# Tuning a minibinder against cytochrome c'

The binder covers a mostly helical surface of cytochrome c' from Allochromatium vinosum, where glycines, alanines and larger hydrophobic residues lie among charged side chains.

Target sequence: AGLSPEEQIETRQAGYEFMGWNMGKIKANLEGEYNAAQVEAAANVIAAIANSGMGALYGPGTDKNVGDVKTRVKPEFFQNMEDVGKIAREFVGAANTLAEVAATGEAEAVKTAFGDVGAACKSCHEKYRAK

Starting binder, 64 residues: MSPKEILEYAKNNPNLSKEEKEAILDYLFKYYPDDPEFRSYPGLSDLFITFYEDLEDFYDLFRF

A model of the two together, with the target as the first chain:
Amino acid sequence: AGLSPEEQIETRQAGYEFMGWNMGKIKANLEGEYNAAQVEAAANVIAAIANSGMGALYGPGTDKNVGDVKTRVKPEFFQNMEDVGKIAREFVGAANTLAEVAATGEAEAVKTAFGDVGAACKSCHEKYRAK
Amino acid sequence: MSPKEILEYAKNNPNLSKEEKEAILDYLFKYYPDDPEFRSYPGLSDLFITFYEDLEDFYDLFRF
């Protein structure tokens, strides 16, 4: 059974929120004492969500607010799906790399991959997210 | 200023305000999103780590 437009927006926003929380744990580890197990766990969550098929949560009617559920996605997102797909693949690749390097326990490699994930998020949001 | 010059300015001025830090990153990602000098800059991860001192601002980076 499919999700309603409201449920699609809520579900994708929950996914982004949870990824952000886990990125925050990695950030804290890079700023302080590095706990390789915690970083690997966080990175695996981010990669799992990135690979979960979130594109299915952008169906008809999800390009605007639905009732009290607010979305920040711009209409241009839905009008430029080839570019959105390219950026999404870059994000997924960065998330996969972050999980791979996190498994090695090498904090400097994680730091680099962390930055690449952040850059992918920011580059998409500058094109397709309303303030 | 080139993207590299802007990034080096940010690196060399750690006391920039929260608003100035965010404006620098917003500008670079708005106007130079695919610029190889910008995207390959080795210190870019340091900027994401250090520029978002407020965790709510950091979490907002991922909200869509």
């Amino acid at each position: 059974a499919g999700l309603s437009p409201e449920e699609q927006i809520e579900t994708r926003q929950a996914g982004y929120e949870f990824m952000g929380w886990n990125m925050g744990k990695i950030k804290a580890n890079l700023e302080g004492e590095y706990n390789a197990a915690q970083v690997e766990a966080a990175a695996n969550v981010i990669a799992a969500i990135a690979n979960s098929g979130m594109g299915a949560l952008y169906g008809p009617g999800t390009d605007k607010n639905v009732g009290d559920v607010k979305t920040r996605v711009k209409p241009e997102f839905f009008q430029n799906m080839e570019d959105v797909g390219k950026i999404a693949r870059e994000f997924v690749g960065a998330a996969n790399t972050l999980a791979e390097v996190a498994a090695t326990g090498e904090a400097e490699a994680v730091k680099t991959a962390f930055g690449d994930v952040g850059a992918a998020c920011k580059s998409c949001h500058e094109k397709y997210r309303a303030k | 200023m080139s993207p590299k010059e802007i990034l080096e300015y940010a690196k060399n001025n750690p006391n920039l305000s929260k608003e100035e830090k965010e404006a620098i990153l917003d500008y670079l990602f708005k106007y130079y999103p695919d610029d190889p000098e910008f995207r390959s800059y080795p210190g870019l991860s340091d900027l994401f780590i250090t520029f978002y001192e407020d965790l709510e601002d950091f979490y907002d980076l991922f909200r869509f």

All structures and outcomes are computed, with each effect judged by how a prediction rates the interface and nothing measured at the bench. Each mutant is built on the parent sequence, the best design so far. Residues belong to the binder unless called the target's.

## E22I/S40N

What comes of replacing E22 in helix 2 and S40 in helix 3, neither in steady contact with the target?

The mutant scores above the starting design and becomes the parent sequence. Neither new residue makes steady contact, but R39 gains a hydrogen bond to target S123, while F48 leaves target K122. The benefit is presumably indirect.

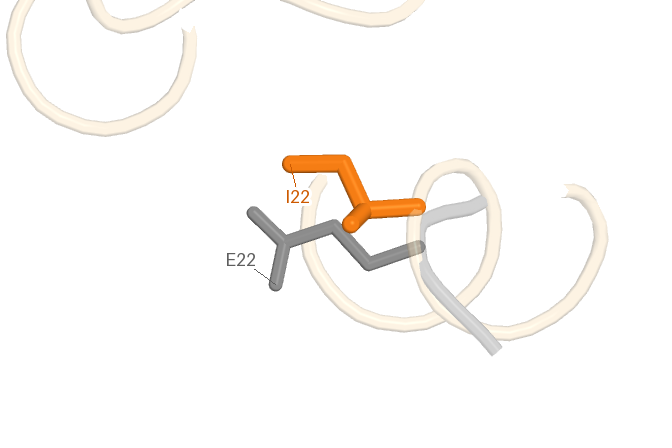
E22I, with no target residue near enough to draw; close-ups show old side chains in gray, new ones in orange and target residues in blue. Throughout, dashed lines are the polar contacts of just the one model drawn; the text goes by what most predictions agree on, which may be fewer bonds.

## F29D/F62N

F29 rests on target A119 and K122, and F62 on target G20, M23 and C121. How do polar replacements fare?

They score far below the parent sequence, and the binder cannot be placed reliably. Small polar side chains probably cannot cover the nonpolar surface these rings bury, though either replacement could be responsible.

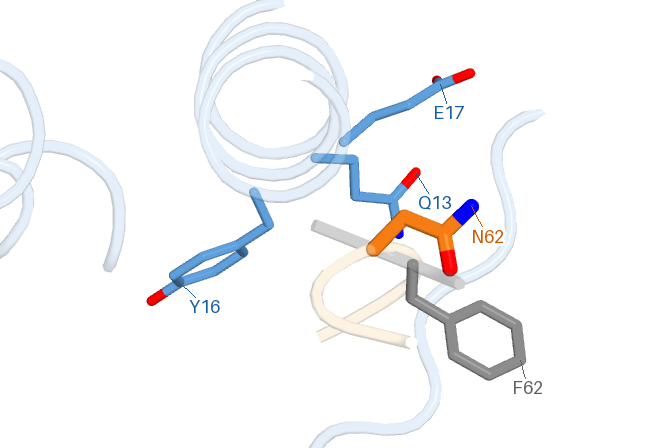
F62N near target Q13, Y16 and E17, with the old binder overlaid on the new pose.

## I49L/F51V

In helix 4, I49 sits against target L30, E31, K111 and F114, with a backbone hydrogen bond to target K27, while F51 has no lasting contact. What if both change but stay hydrophobic?

The score falls below the parent sequence's, and the binding position is uncertain. Leucine's different branching may matter, or valine may support the helix less well than phenylalanine.

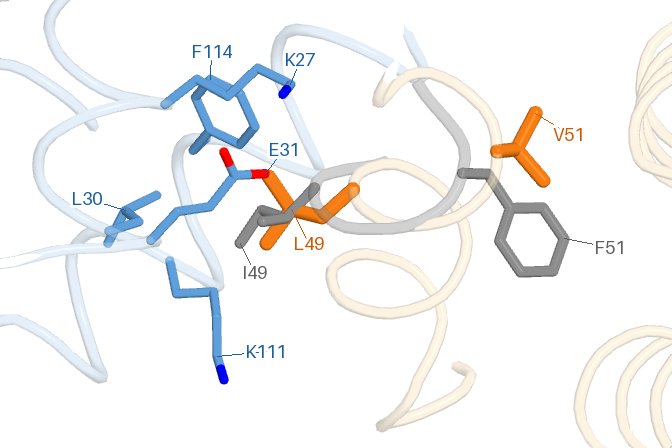
I49L/F51V with target K27, L30, E31, K111 and F114.

## K30E/P33G

K30 just grazes target E126, and loop residue P33 has no steady partner. What do a charge reversal and a glycine do?

This pair scores above the parent sequence and is carried forward. Salt bridges form from D34 to target K127 and from R39 to target E90, the latter replacing the bond to target S123. F48 returns to target K122. Since E30 faces a like charge in target E126, a freer loop is a tempting explanation, but neither replacement is tested alone.

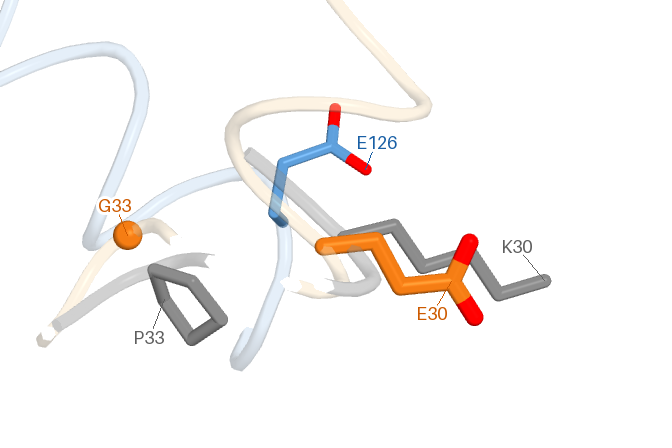
K30E/P33G beside target E126.

## I49L/L55E

What happens when I49, on the patch around target L30 and F114, becomes leucine and noncontacting L55 in helix 5 becomes glutamate?

The mutant scores about level with the parent sequence, which stays. L49 covers much the same patch, trading target E31 for packing against target K27, while Y52 loses its backbone hydrogen bond to that lysine. Leucine seems an adequate substitute here.

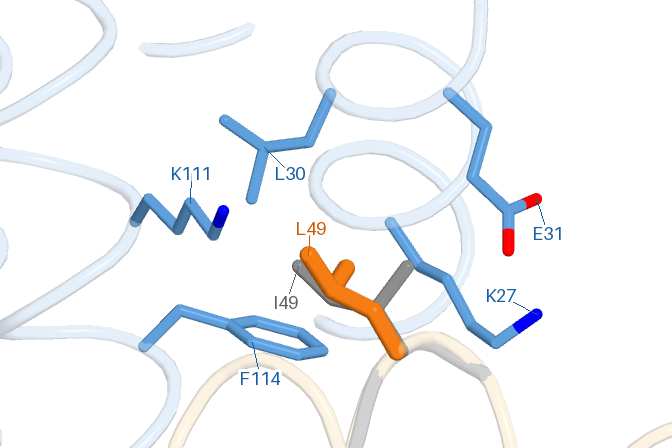
I49L among target K27, L30, E31, K111 and F114.

## I22K/I49M/E56D

Of these positions, only I49 steadily touches the target, around its L30 and F114. How does methionine there fare alongside two charged replacements?

The result lands far below the parent sequence, with no dependable placement. Flexible methionine may fit the patch poorly, or lysine may disturb helix 2; the causes cannot be separated.

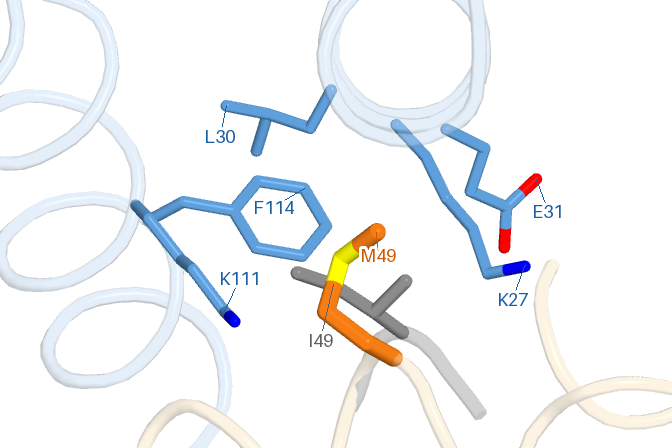
I49M with target K27, L30, E31, K111 and F114.

## N15D/I49L

N15 lies in a loop without steady target contact. What if it turns acidic while leucine takes I49's place by target L30 and F114?

The score is essentially unchanged, so the parent sequence remains. L49 keeps all of isoleucine's partners and also leans on target K27, while D15 engages nothing. Either branched hydrophobic residue apparently suits this patch.

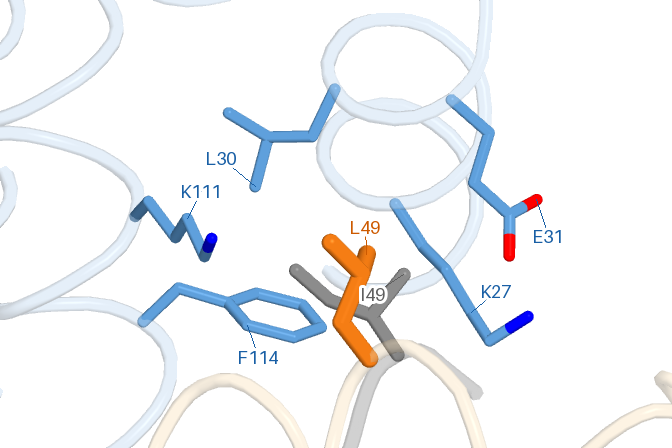
I49L facing target K27, L30, E31, K111 and F114.

## I6K/S45A/I49L

S45 and I49 both touch target K111, whereas I6 in helix 1 is off the interface. How does changing all three turn out?

It scores below the parent sequence. A45 and L49 still meet target K111, and Y52 gains a hydrogen bond to target K122, but two salt bridges disappear: R39 to target E90 and D60 to target R129. A charge at position 6 may unsettle the binder's own packing.

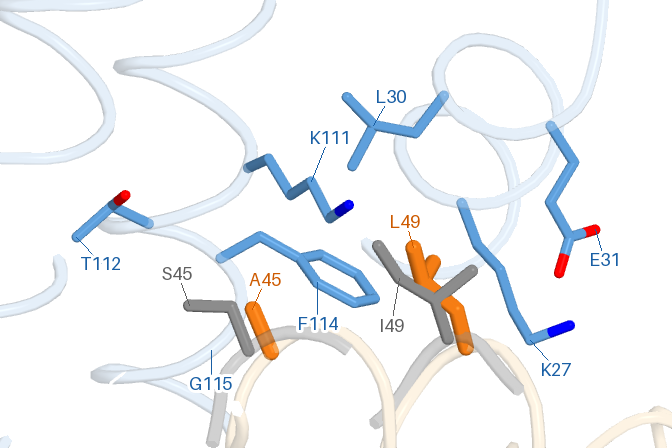
I49L and S45A with target residues including L30, K111 and F114.

## F38L/S45A/I49L

What if the same replacements beside target K111 come with a change at F38, a helix 3 residue lacking steady target contact?

Scoring slightly above the parent sequence, this mutant takes its place. Y52 again bonds to target K122 and D60 again loses its salt bridge to target R129, but R39 keeps target E90. That retained bridge may help, though no single replacement can be credited.

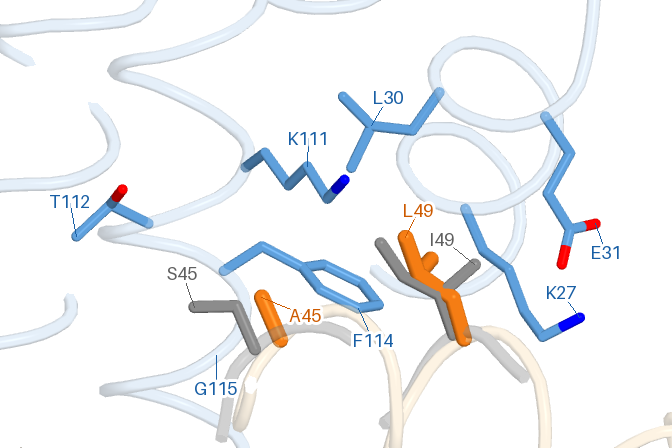
I49L and S45A near target K27, L30, K111, F114 and G115.

## K4R/N15D

Neither K4 in helix 1 nor loop residue N15 holds on to the target. What does replacing them do?

The pair scores below the parent sequence. Both positions stay off the interface, yet L49 slips from target K111 and Y52 loses its backbone bond to target K27. The contacts do not reveal how the effect travels.

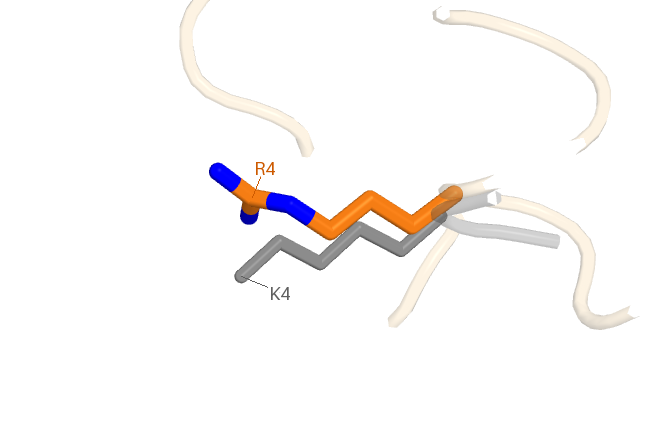
K4R, with no target residue close enough to show.

## K4R/I6K/T50I

How does the binder respond to replacements at K4, I6 and helix 4's T50, all without steady target partners?

Its score drops below the parent sequence's. The new residues make no steady contact, but L49 loses target L30 and its backbone bond to target K27. D34 switches from target K127 to target K86, and E30 and G33 gain contacts with target E126 and S123, respectively. Altered internal packing may shift the binder.

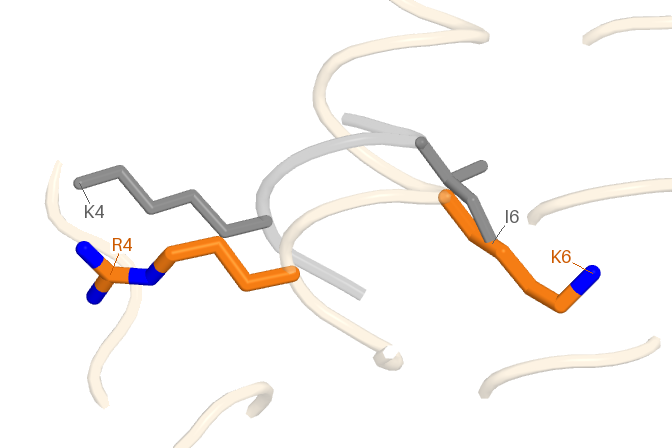
K4R and I6K, with no target residue within drawing range.

## I6K/F51A/L55E

L55 brushes target K27, while I6 and F51 have no regular target contact. What follows when all three give up their large hydrophobic side chains?

The mutant scores far below the parent sequence. F29 loses target S123 and E126, while D34 pairs with target K86 and R39 with target D116. Given the earlier mutants at positions 6 and 51, those residues plausibly support the fold that presents the interface.

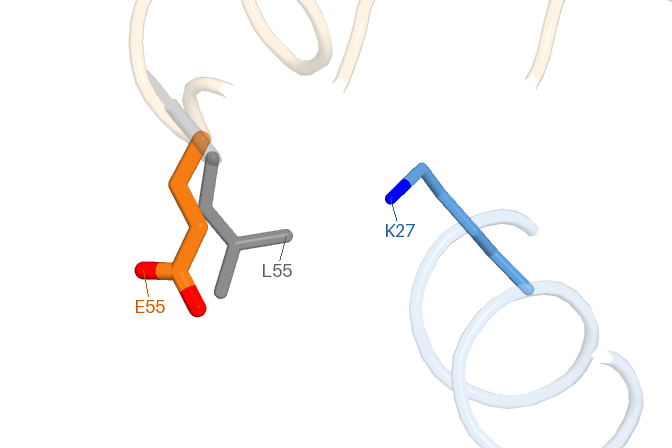
L55E beside target K27.

## L44T/R63Q/F64A

F64 nestles among target Y16, Y58, V73, F77, H125, Y128 and R129. R63 forms a salt bridge with target E17, and L44 skims target G115 and A119. What is the effect of shortening all three?

The score ends up far below the parent sequence's, and no trustworthy pose emerges. Emptying the largely aromatic pocket is a likely cause, perhaps compounded by losing arginine's charge.

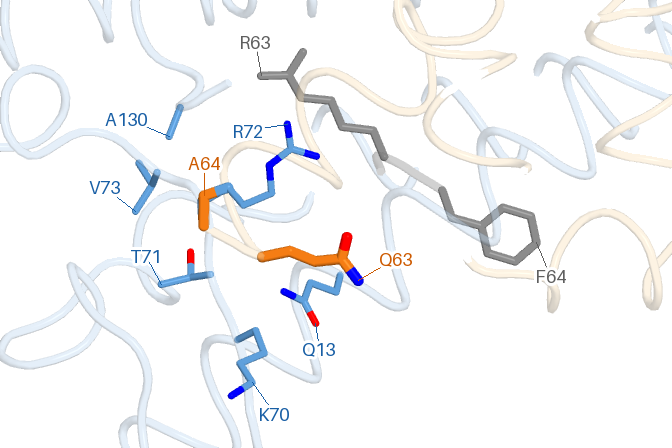
F64A and R63Q near target Q13, R72 and V73, with the old binder superimposed on the new pose.

## K4R/L55E

What about pairing arginine at noncontacting K4 with glutamate at L55, which lightly touches target K27?

This scores roughly even with the parent sequence and is not kept. L49 loses target L30 and its backbone bond to target K27, while salt bridges form from D34 to target K86 and D60 to target R129. Gains may offset losses, and L55E looks an unlikely main cause of the drop with I6K/F51A/L55E.

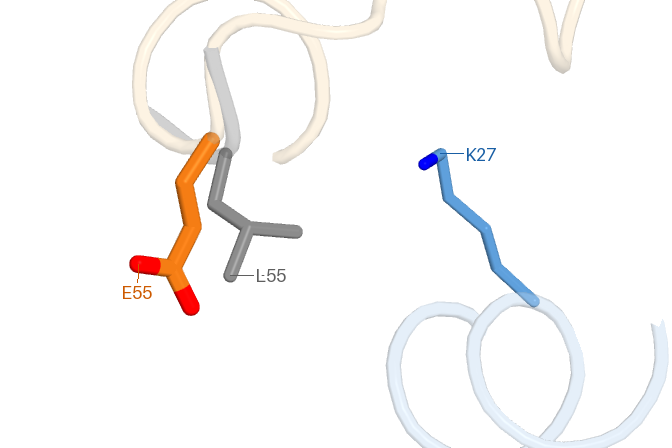
L55E and target K27.

## L25D/F58Q

L25 lies against target K122, and F58 in helix 5 covers target M23, G24, K27 and F114. How do polar side chains compare?

They score far below the parent sequence, leaving the pose unresolved. Although aspartate could in principle pair with lysine, the loss of hydrophobic cover at one or both sites probably dominates.

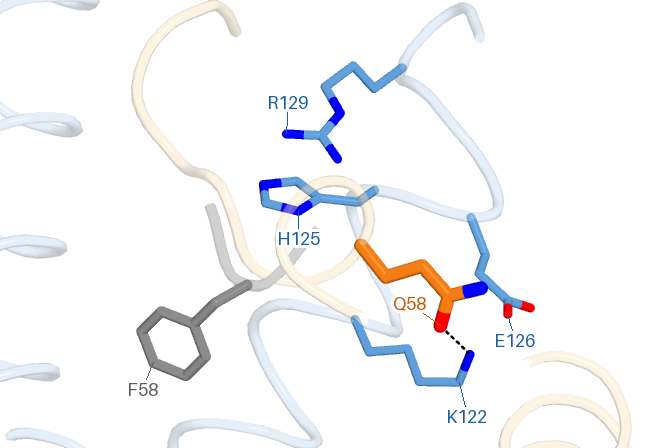
F58Q near target K122, H125, E126 and R129, with the old binder laid over the new pose.

## D60M/F62W

D60 forms a salt bridge with target R72, and F62 fits against target G20, M23 and C121. What comes of removing the charge and enlarging the ring?

The mutant falls far below the parent sequence and has no convincing placement. Tryptophan may be too bulky for this site, and methionine cannot supply the salt bridge; either could explain the result.

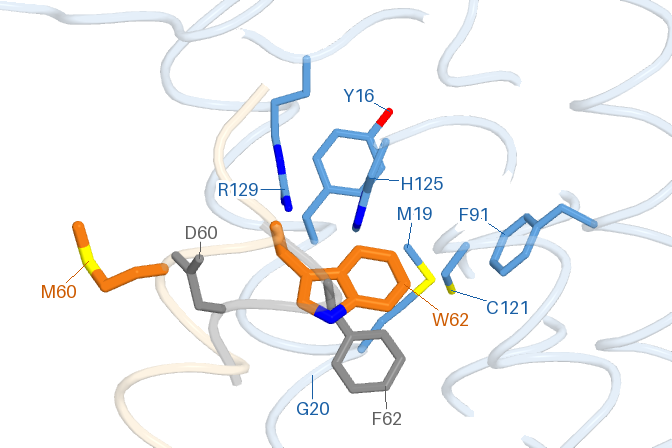
F62W and D60M with target residues including Y16, G20, C121 and R129.

## D26Y/E30N

Both helix 2 acids sit near the like charge of target E126, and D26 also pairs with target K122. What does neutralizing them do?

It sends the score far below the parent sequence's, with no reliable pose. Losing the salt bridge or accommodating tyrosine may cost more than any relief from repulsion.

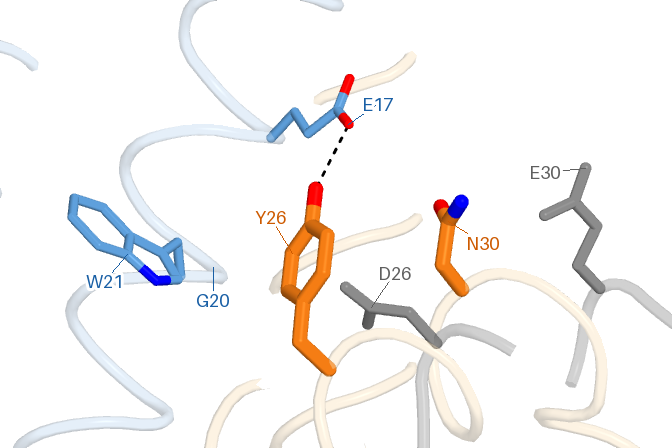
D26Y/E30N near target E17, G20 and W21, with the old binder overlaid on the new pose.

## L25Y/F29D/R63T

L25 touches target K122, F29 spans target A119, K122, S123 and E126, and R63 pairs with target E17. How does this combination of replacements fare?

It scores far below the parent sequence, and its placement is doubtful. Both mutants containing F29D do badly, suggesting that an acid near target E126 is a poor substitute for the ring, though neither isolates it.

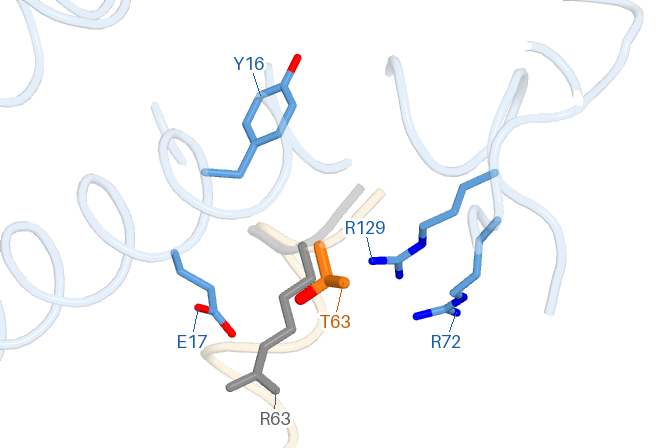
R63T with target Y16, E17, R72 and R129.

## What does this target want from a binder?

The best design carries E22I/K30E/P33G/F38L/S40N/S45A/I49L. It scores far above the start, with a moderately confident predicted interface.

Final sequence: MSPKEILEYAKNNPNLSKEEKIAILDYLFEYYGDDPELRNYPGLADLFLTFYEDLEDFYDLFRF

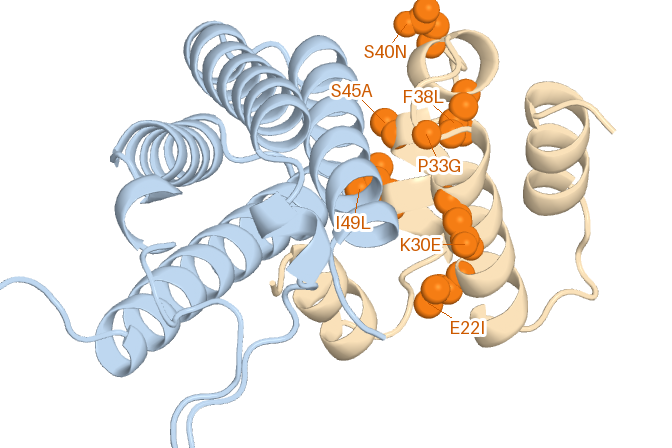
The final complex, with the target pale blue, the binder pale orange and side chains that differ from the start as orange spheres.

The predictions favor keeping phenylalanines on the nonpolar surfaces: F58 and F62 around target M23, F64 in the pocket lined by target Y16, F77 and Y128, and F29 and F48 by target A119 and K122. Leucine or isoleucine suits position 49, beside a small residue at 45. Around these, they favor complementary charges: D26, D34, D46 and D60 opposite target K122, K127, K111 and R72, and R39 and R63 opposite target E90 and E17.

The predicted gains come mostly with replacements outside the main contacts. The predictions disfavor making the contacting rings polar or changing their size, removing charged partners, and replacing I6 with lysine or F51 with something smaller, although each of these lessons rests on replacements made in combination.